Biochemist: The target is a DUF2383 domain-containing protein from Alteromonadaceae: MSNPNHVEKVSSIIKVLNGGIEFYSDATEKVESQSIKTVFQQMINDKQAAITTLQPFAVAEKGEHEDDSAVAVDIRNMYTKVISSLTSNSDHTFVSQLEEVEDKILAELRDALKEDQPAACTMALNKVLTDMKRNHDQMRALQKSTA

The starting minibinder is: SDEERERDRRNFEAFLRALFGFFFGFLILDKEEKQEAFARLQAAFDRLAPSDRNEIVLELMARLREMMEELAR

None of these binders has been made or assayed, so structures and outcomes alike are predictions.

How does the binder fare with alanine in place of Phe26 and phenylalanine in place of Ile28?

Structural biologist: The pair is predicted to be neutral, so the starting design remains our baseline. Position 26 has no stable target contact either way, while position 28 trades the target's Ser12 and Glu108 for Val16 and Lys104.

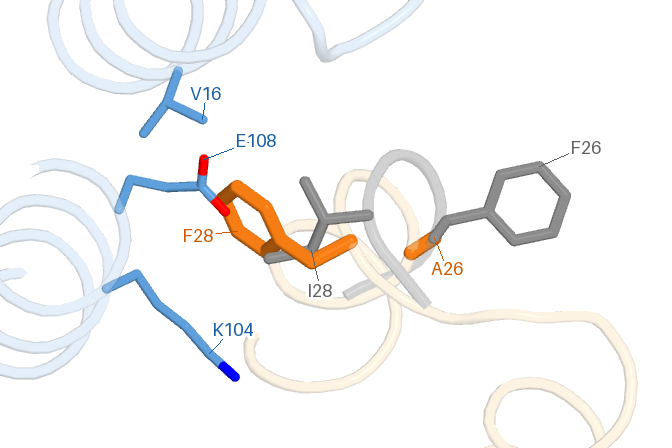
Phenylalanine replaces Ile28 and alanine replaces Phe26, with old side chains gray, new ones orange, and target Val16, Lys104 and Glu108 blue. Each close-up shows one of several predicted models, with close polar atoms joined by dashes; the text counts only contacts that most of the models share.

Biochemist: What about alanine in place of Phe12 and proline in place of Leu27?

Structural biologist: That mutant ranks lower. Phe12 normally rests on target Leu86, and Leu27 on target Lys15 and Ala70, but the mutant cannot be placed reliably. Lost packing or a proline-distorted helix could be responsible.

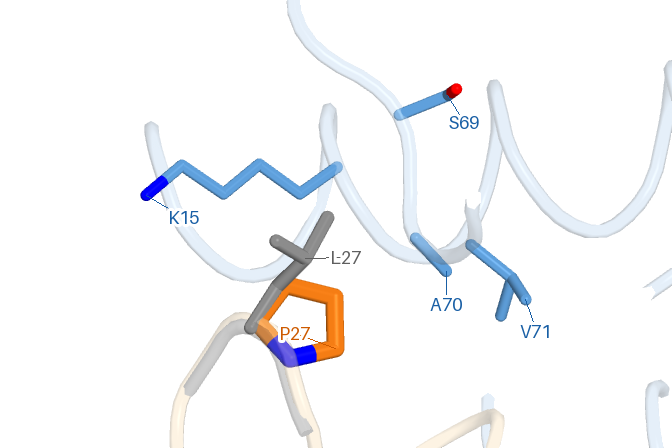
Proline replaces Leu27, overlaid near target Lys15 and Ala70.

Biochemist: And asparagine in place of Phe24?

Structural biologist: The calculation disfavors it. This first-helix ring nestles among the target's Val16, Gly19, Phe23, Val101 and Lys104. The mutant's pose is uncertain, but a small polar amide probably suits that largely nonpolar pocket poorly.

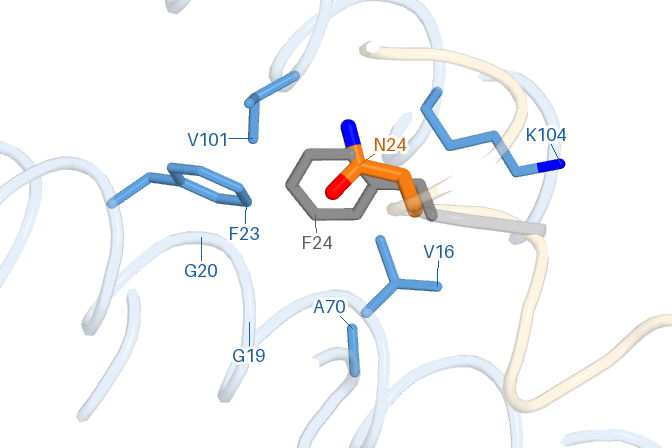
Asparagine replaces Phe24, overlaid among target Val16, Gly19, Phe23 and Val101.

Biochemist: Leucine in place of Phe12, with phenylalanine in place of Leu64?

Structural biologist: This ranks higher and becomes the baseline. Position 12 still meets target Leu86, and position 64, on the third helix, still meets target Ile75. Binder Phe15 gains Leu86 too, while binder Phe24 loses target Phe23. The hydrophobic fit may improve, but neither substitution can be credited alone.

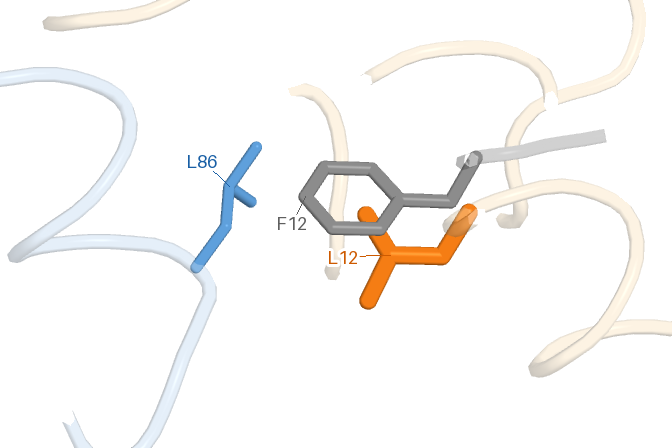
Leucine replaces Phe12 beside target Leu86.

Biochemist: What does alanine in place of the binder's Phe23 do?

Structural biologist: It is predicted to be beneficial and is carried forward. The ring touches target Val71, Ile75, Arg76 and Tyr79, whereas alanine keeps only Tyr79. Although binder Asp52 loses target Leu86, the binder's Phe24, Phe26 and Ile28 gain target Phe23, Ile75 and Ala70, respectively. Removing bulk may let the first helix settle more snugly.

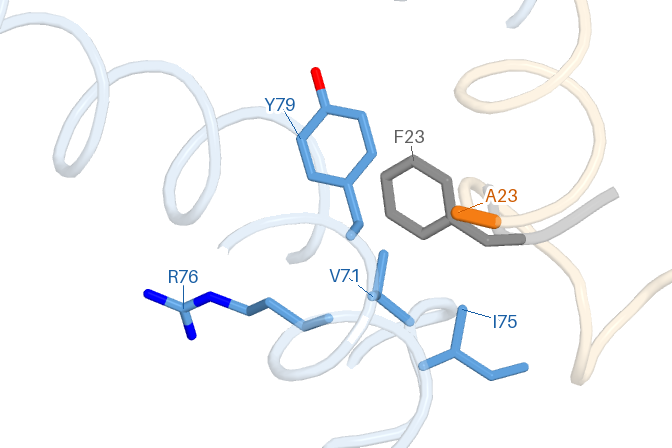
Alanine replaces binder Phe23 near target Val71, Ile75, Arg76 and Tyr79.

Biochemist: Leucine in place of Ile28?

Structural biologist: It ranks far lower. Isoleucine lies against target Lys15, Val16 and Ala70, and leucine yields no dependable pose. Side-chain shape may matter, but the contacts don't explain so large a drop.

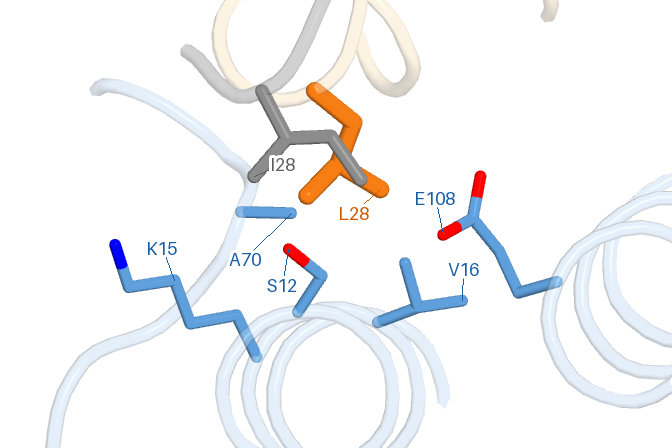
Leucine replaces Ile28, overlaid near target Lys15, Val16 and Ala70.

Biochemist: How about arginine in place of Glu13 and methionine in place of Arg17?

Structural biologist: Together they are strongly disfavored. In the baseline, Glu13 hydrogen-bonds to target Ser96 and Arg17 grazes target Glu100. The mutant's placement is unresolved. Losing that bond or rearranging the charges might hurt, but the effects cannot be separated.

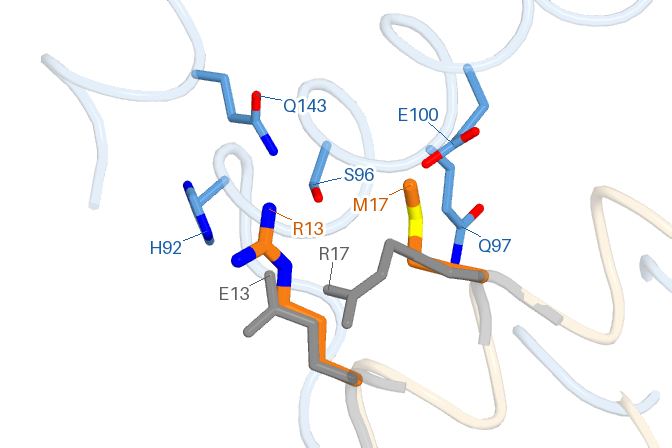
Arginine replaces Glu13 and methionine replaces Arg17, overlaid near target Ser96, Gln97 and Glu100.

Biochemist: Arginine in place of Phe24?

Structural biologist: That is predicted to be highly deleterious. The ring's pocket in this baseline also includes target Gly20 and Val71. Arginine gives no trustworthy pose, plausibly because burying a charge there is costly.

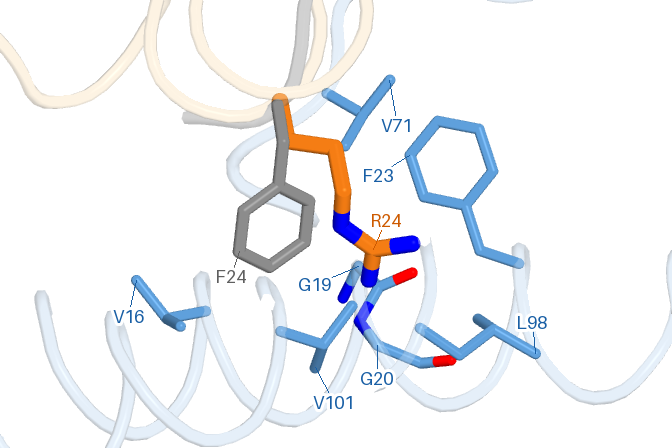
Arginine replaces Phe24, overlaid among target Val16, Phe23, Val71 and Val101.

Biochemist: And leucine in place of Gly25, with valine in place of Ile28?

Structural biologist: The mutant ranks lower. Gly25 only skims target Ala70 and Val71, while leucine reaches target Lys104. Valine keeps target Lys15 and Val16 but drops Ala70. Binder Phe20 and Phe24 also lose target Glu100 and Val71, respectively, so the new contact may not repay the lost packing.

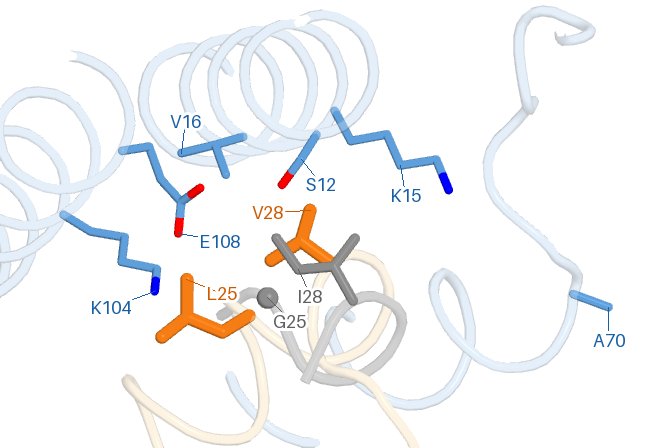
Leucine replaces Gly25 and valine replaces Ile28 near target Lys15, Val16, Ala70 and Lys104.

Biochemist: What happens with alanine in place of Phe24?

Structural biologist: The calculation strongly disfavors it. Alanine holds none of the ring's contacts, and although binder Phe26 gains target Val71, binder Leu27 and Ile28 lose target Ala70, including Leu27's backbone hydrogen bond. Taken with asparagine and arginine, this suggests the pocket needs nonpolar bulk.

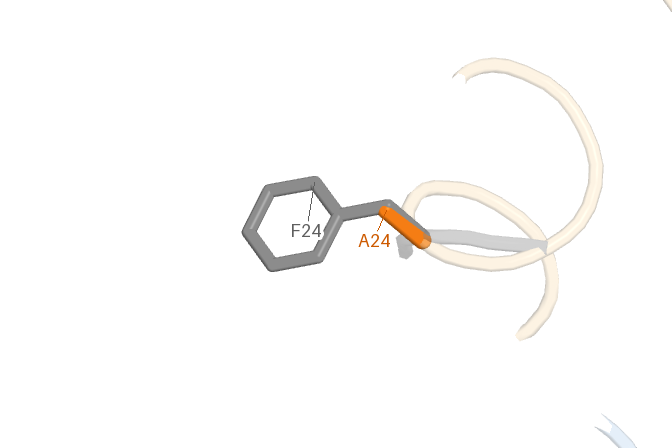
Alanine replaces Phe24, with no target residue near enough to draw.

Biochemist: Asparagine in place of Arg17, plus arginine in place of Phe26?

Structural biologist: This pair ranks much lower. Position 17 swaps its glancing contact with target Glu100 for a hydrogen bond to Gln97, while position 26 leaves target Ile75 and finds no stable partner. That lost hydrophobic contact is a plausible cause, though it isn't isolated.

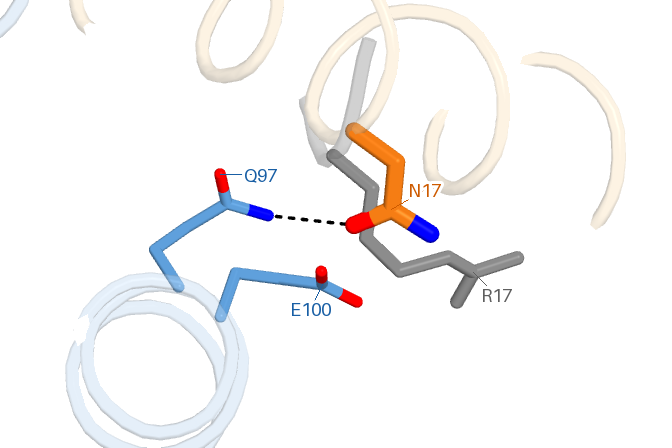
Asparagine replaces Arg17 near target Gln97 and Glu100.

Biochemist: And histidine in place of Arg17?

Structural biologist: The prediction is neutral, so the baseline stays. Histidine both presses against and hydrogen-bonds to target Glu100, which arginine merely brushes. Polar contacts compete with water, which may be why this one adds little.

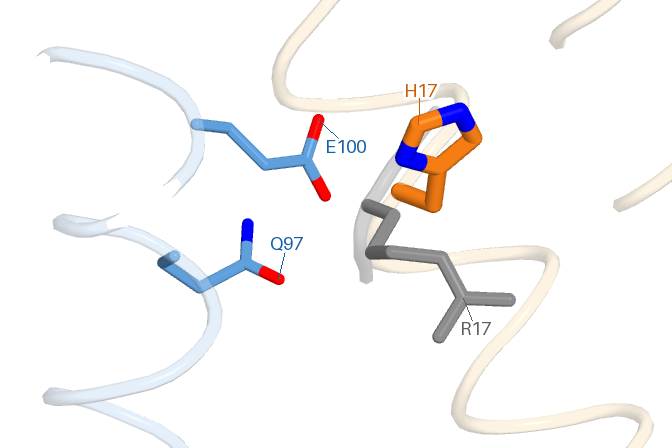
Histidine replaces Arg17 near target Gln97 and Glu100.

Biochemist: Isoleucine in place of Asn54?

Structural biologist: It is heavily disfavored. This loop asparagine hydrogen-bonds to target Ser85, whereas isoleucine makes no lasting contact. Binder Ile56 also loses target Lys81, Val82 and Ser85. New contacts elsewhere with target Ile75 and Leu86 apparently don't compensate, so the bond may help position the start of the third helix.

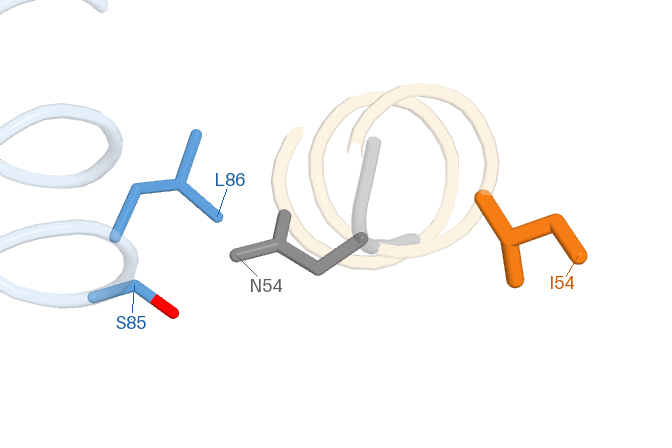
Isoleucine replaces Asn54 near target Ser85 and Leu86.

Biochemist: What about glutamate in place of Ala23?

Structural biologist: A strongly deleterious effect is predicted. Alanine sits against target Tyr79, and glutamate leaves the pose uncertain. Since alanine also outranks phenylalanine, this spot seems to suit something small and uncharged.

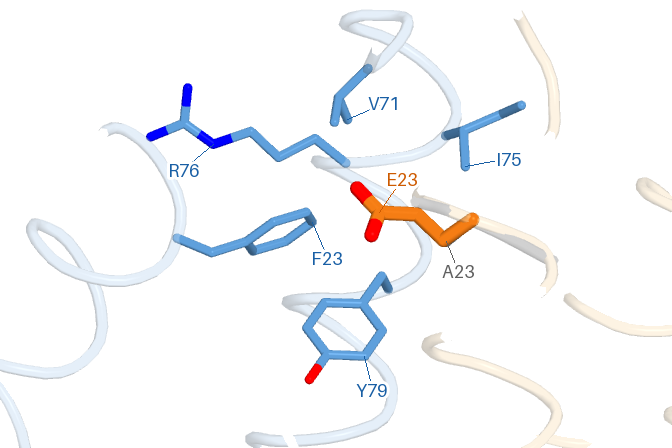
Glutamate replaces Ala23, overlaid near target Phe23, Ile75 and Tyr79.

Biochemist: Isoleucine in place of Met67?

Structural biologist: That ranks far higher and becomes the baseline. This third-helix position keeps target Ile75 and adds Val71, perhaps because a stiffer, branched side chain fits that hydrophobic patch better. The first helix adjusts too: Leu16 gains a backbone hydrogen bond to target Gln97, Ala23 reaches target Phe23, and Phe26 reaches target Val71, while binder Phe20 and Phe24 shed some contacts.

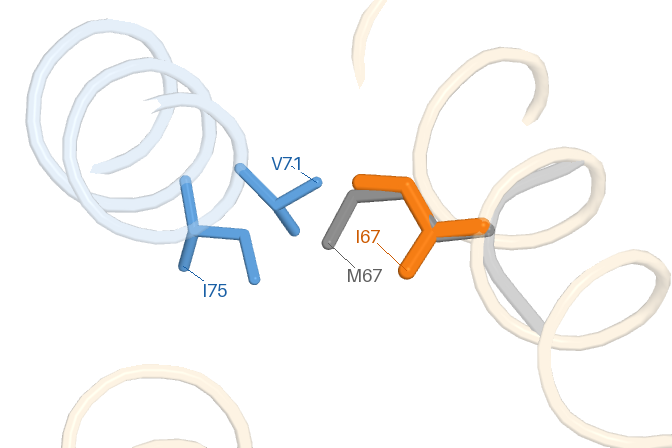
Isoleucine replaces Met67 beside target Val71 and Ile75.

Biochemist: Methionine in place of Phe26, with tyrosine in place of Phe64?

Structural biologist: The calculation sharply disfavors them. Methionine keeps target Ile75 but loses Val71. Tyrosine retains target Ile75 and Met78 and adds a hydrogen bond to Ile75's backbone. Reduced packing or the cost of burying a hydroxyl could explain the drop.

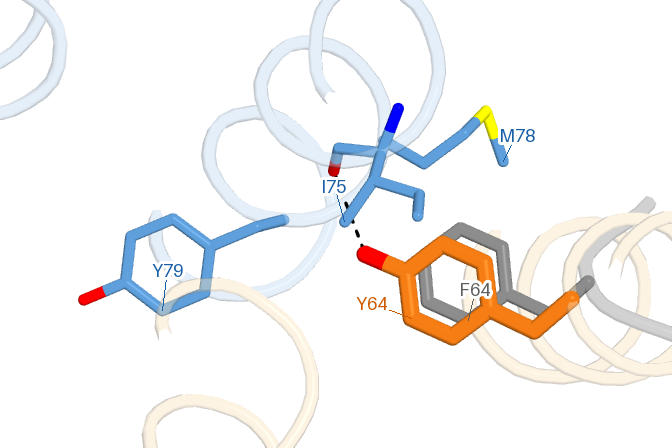
Tyrosine replaces Phe64 near target Ile75, Met78 and Tyr79.

Biochemist: Which design ranks highest overall?

Structural biologist: The one with leucine in place of Phe12, alanine in place of Phe23, phenylalanine in place of Leu64 and isoleucine in place of Met67. It ranks far above the start, with a confidently predicted interface: SDEERERDRRNLEAFLRALFGFAFGFLILDKEEKQEAFARLQAAFDRLAPSDRNEIVLELMARFREIMEELAR

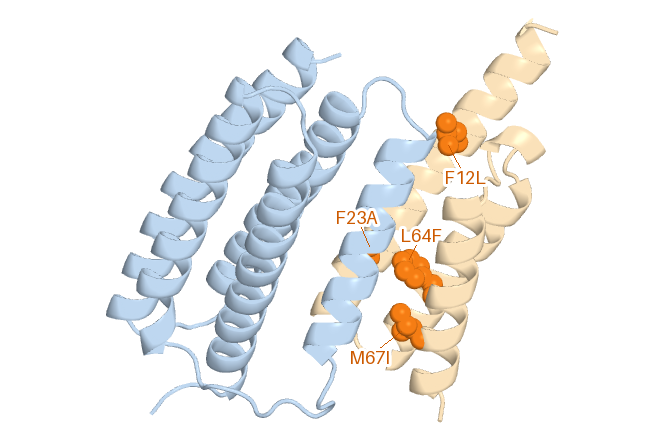
The final complex shows the target in pale blue and the binder in pale orange, with substituted side chains as orange spheres.

Biochemist: So what does this target want from a binder?

Structural biologist: The predictions favor a mostly hydrophobic face built from two helices. On the binder's first helix, they favor a large nonpolar ring at 24 for the pocket around target Val16, Phe23 and Val101, a small residue at 23 against target Tyr79, and isoleucine at 28. Binder Phe20 adds aromatic packing on target Phe23 and Tyr79, while binder Leu12 and Phe15 cover target Leu86.

On the third helix, Ile67 and Phe64 join the first helix's Phe26 around target Ile75, though only Ile67's contribution is isolated. Binder Ile56, Val57 and Leu60 cover target Val82, and Arg63 forms a salt bridge with target Asp74. In the loop, the predictions favor keeping Asn54's hydrogen bond to target Ser85.

They disfavor small or polar residues at binder position 24, bulk or negative charge at 23, isoleucine at 54, and even the conservative leucine at 28.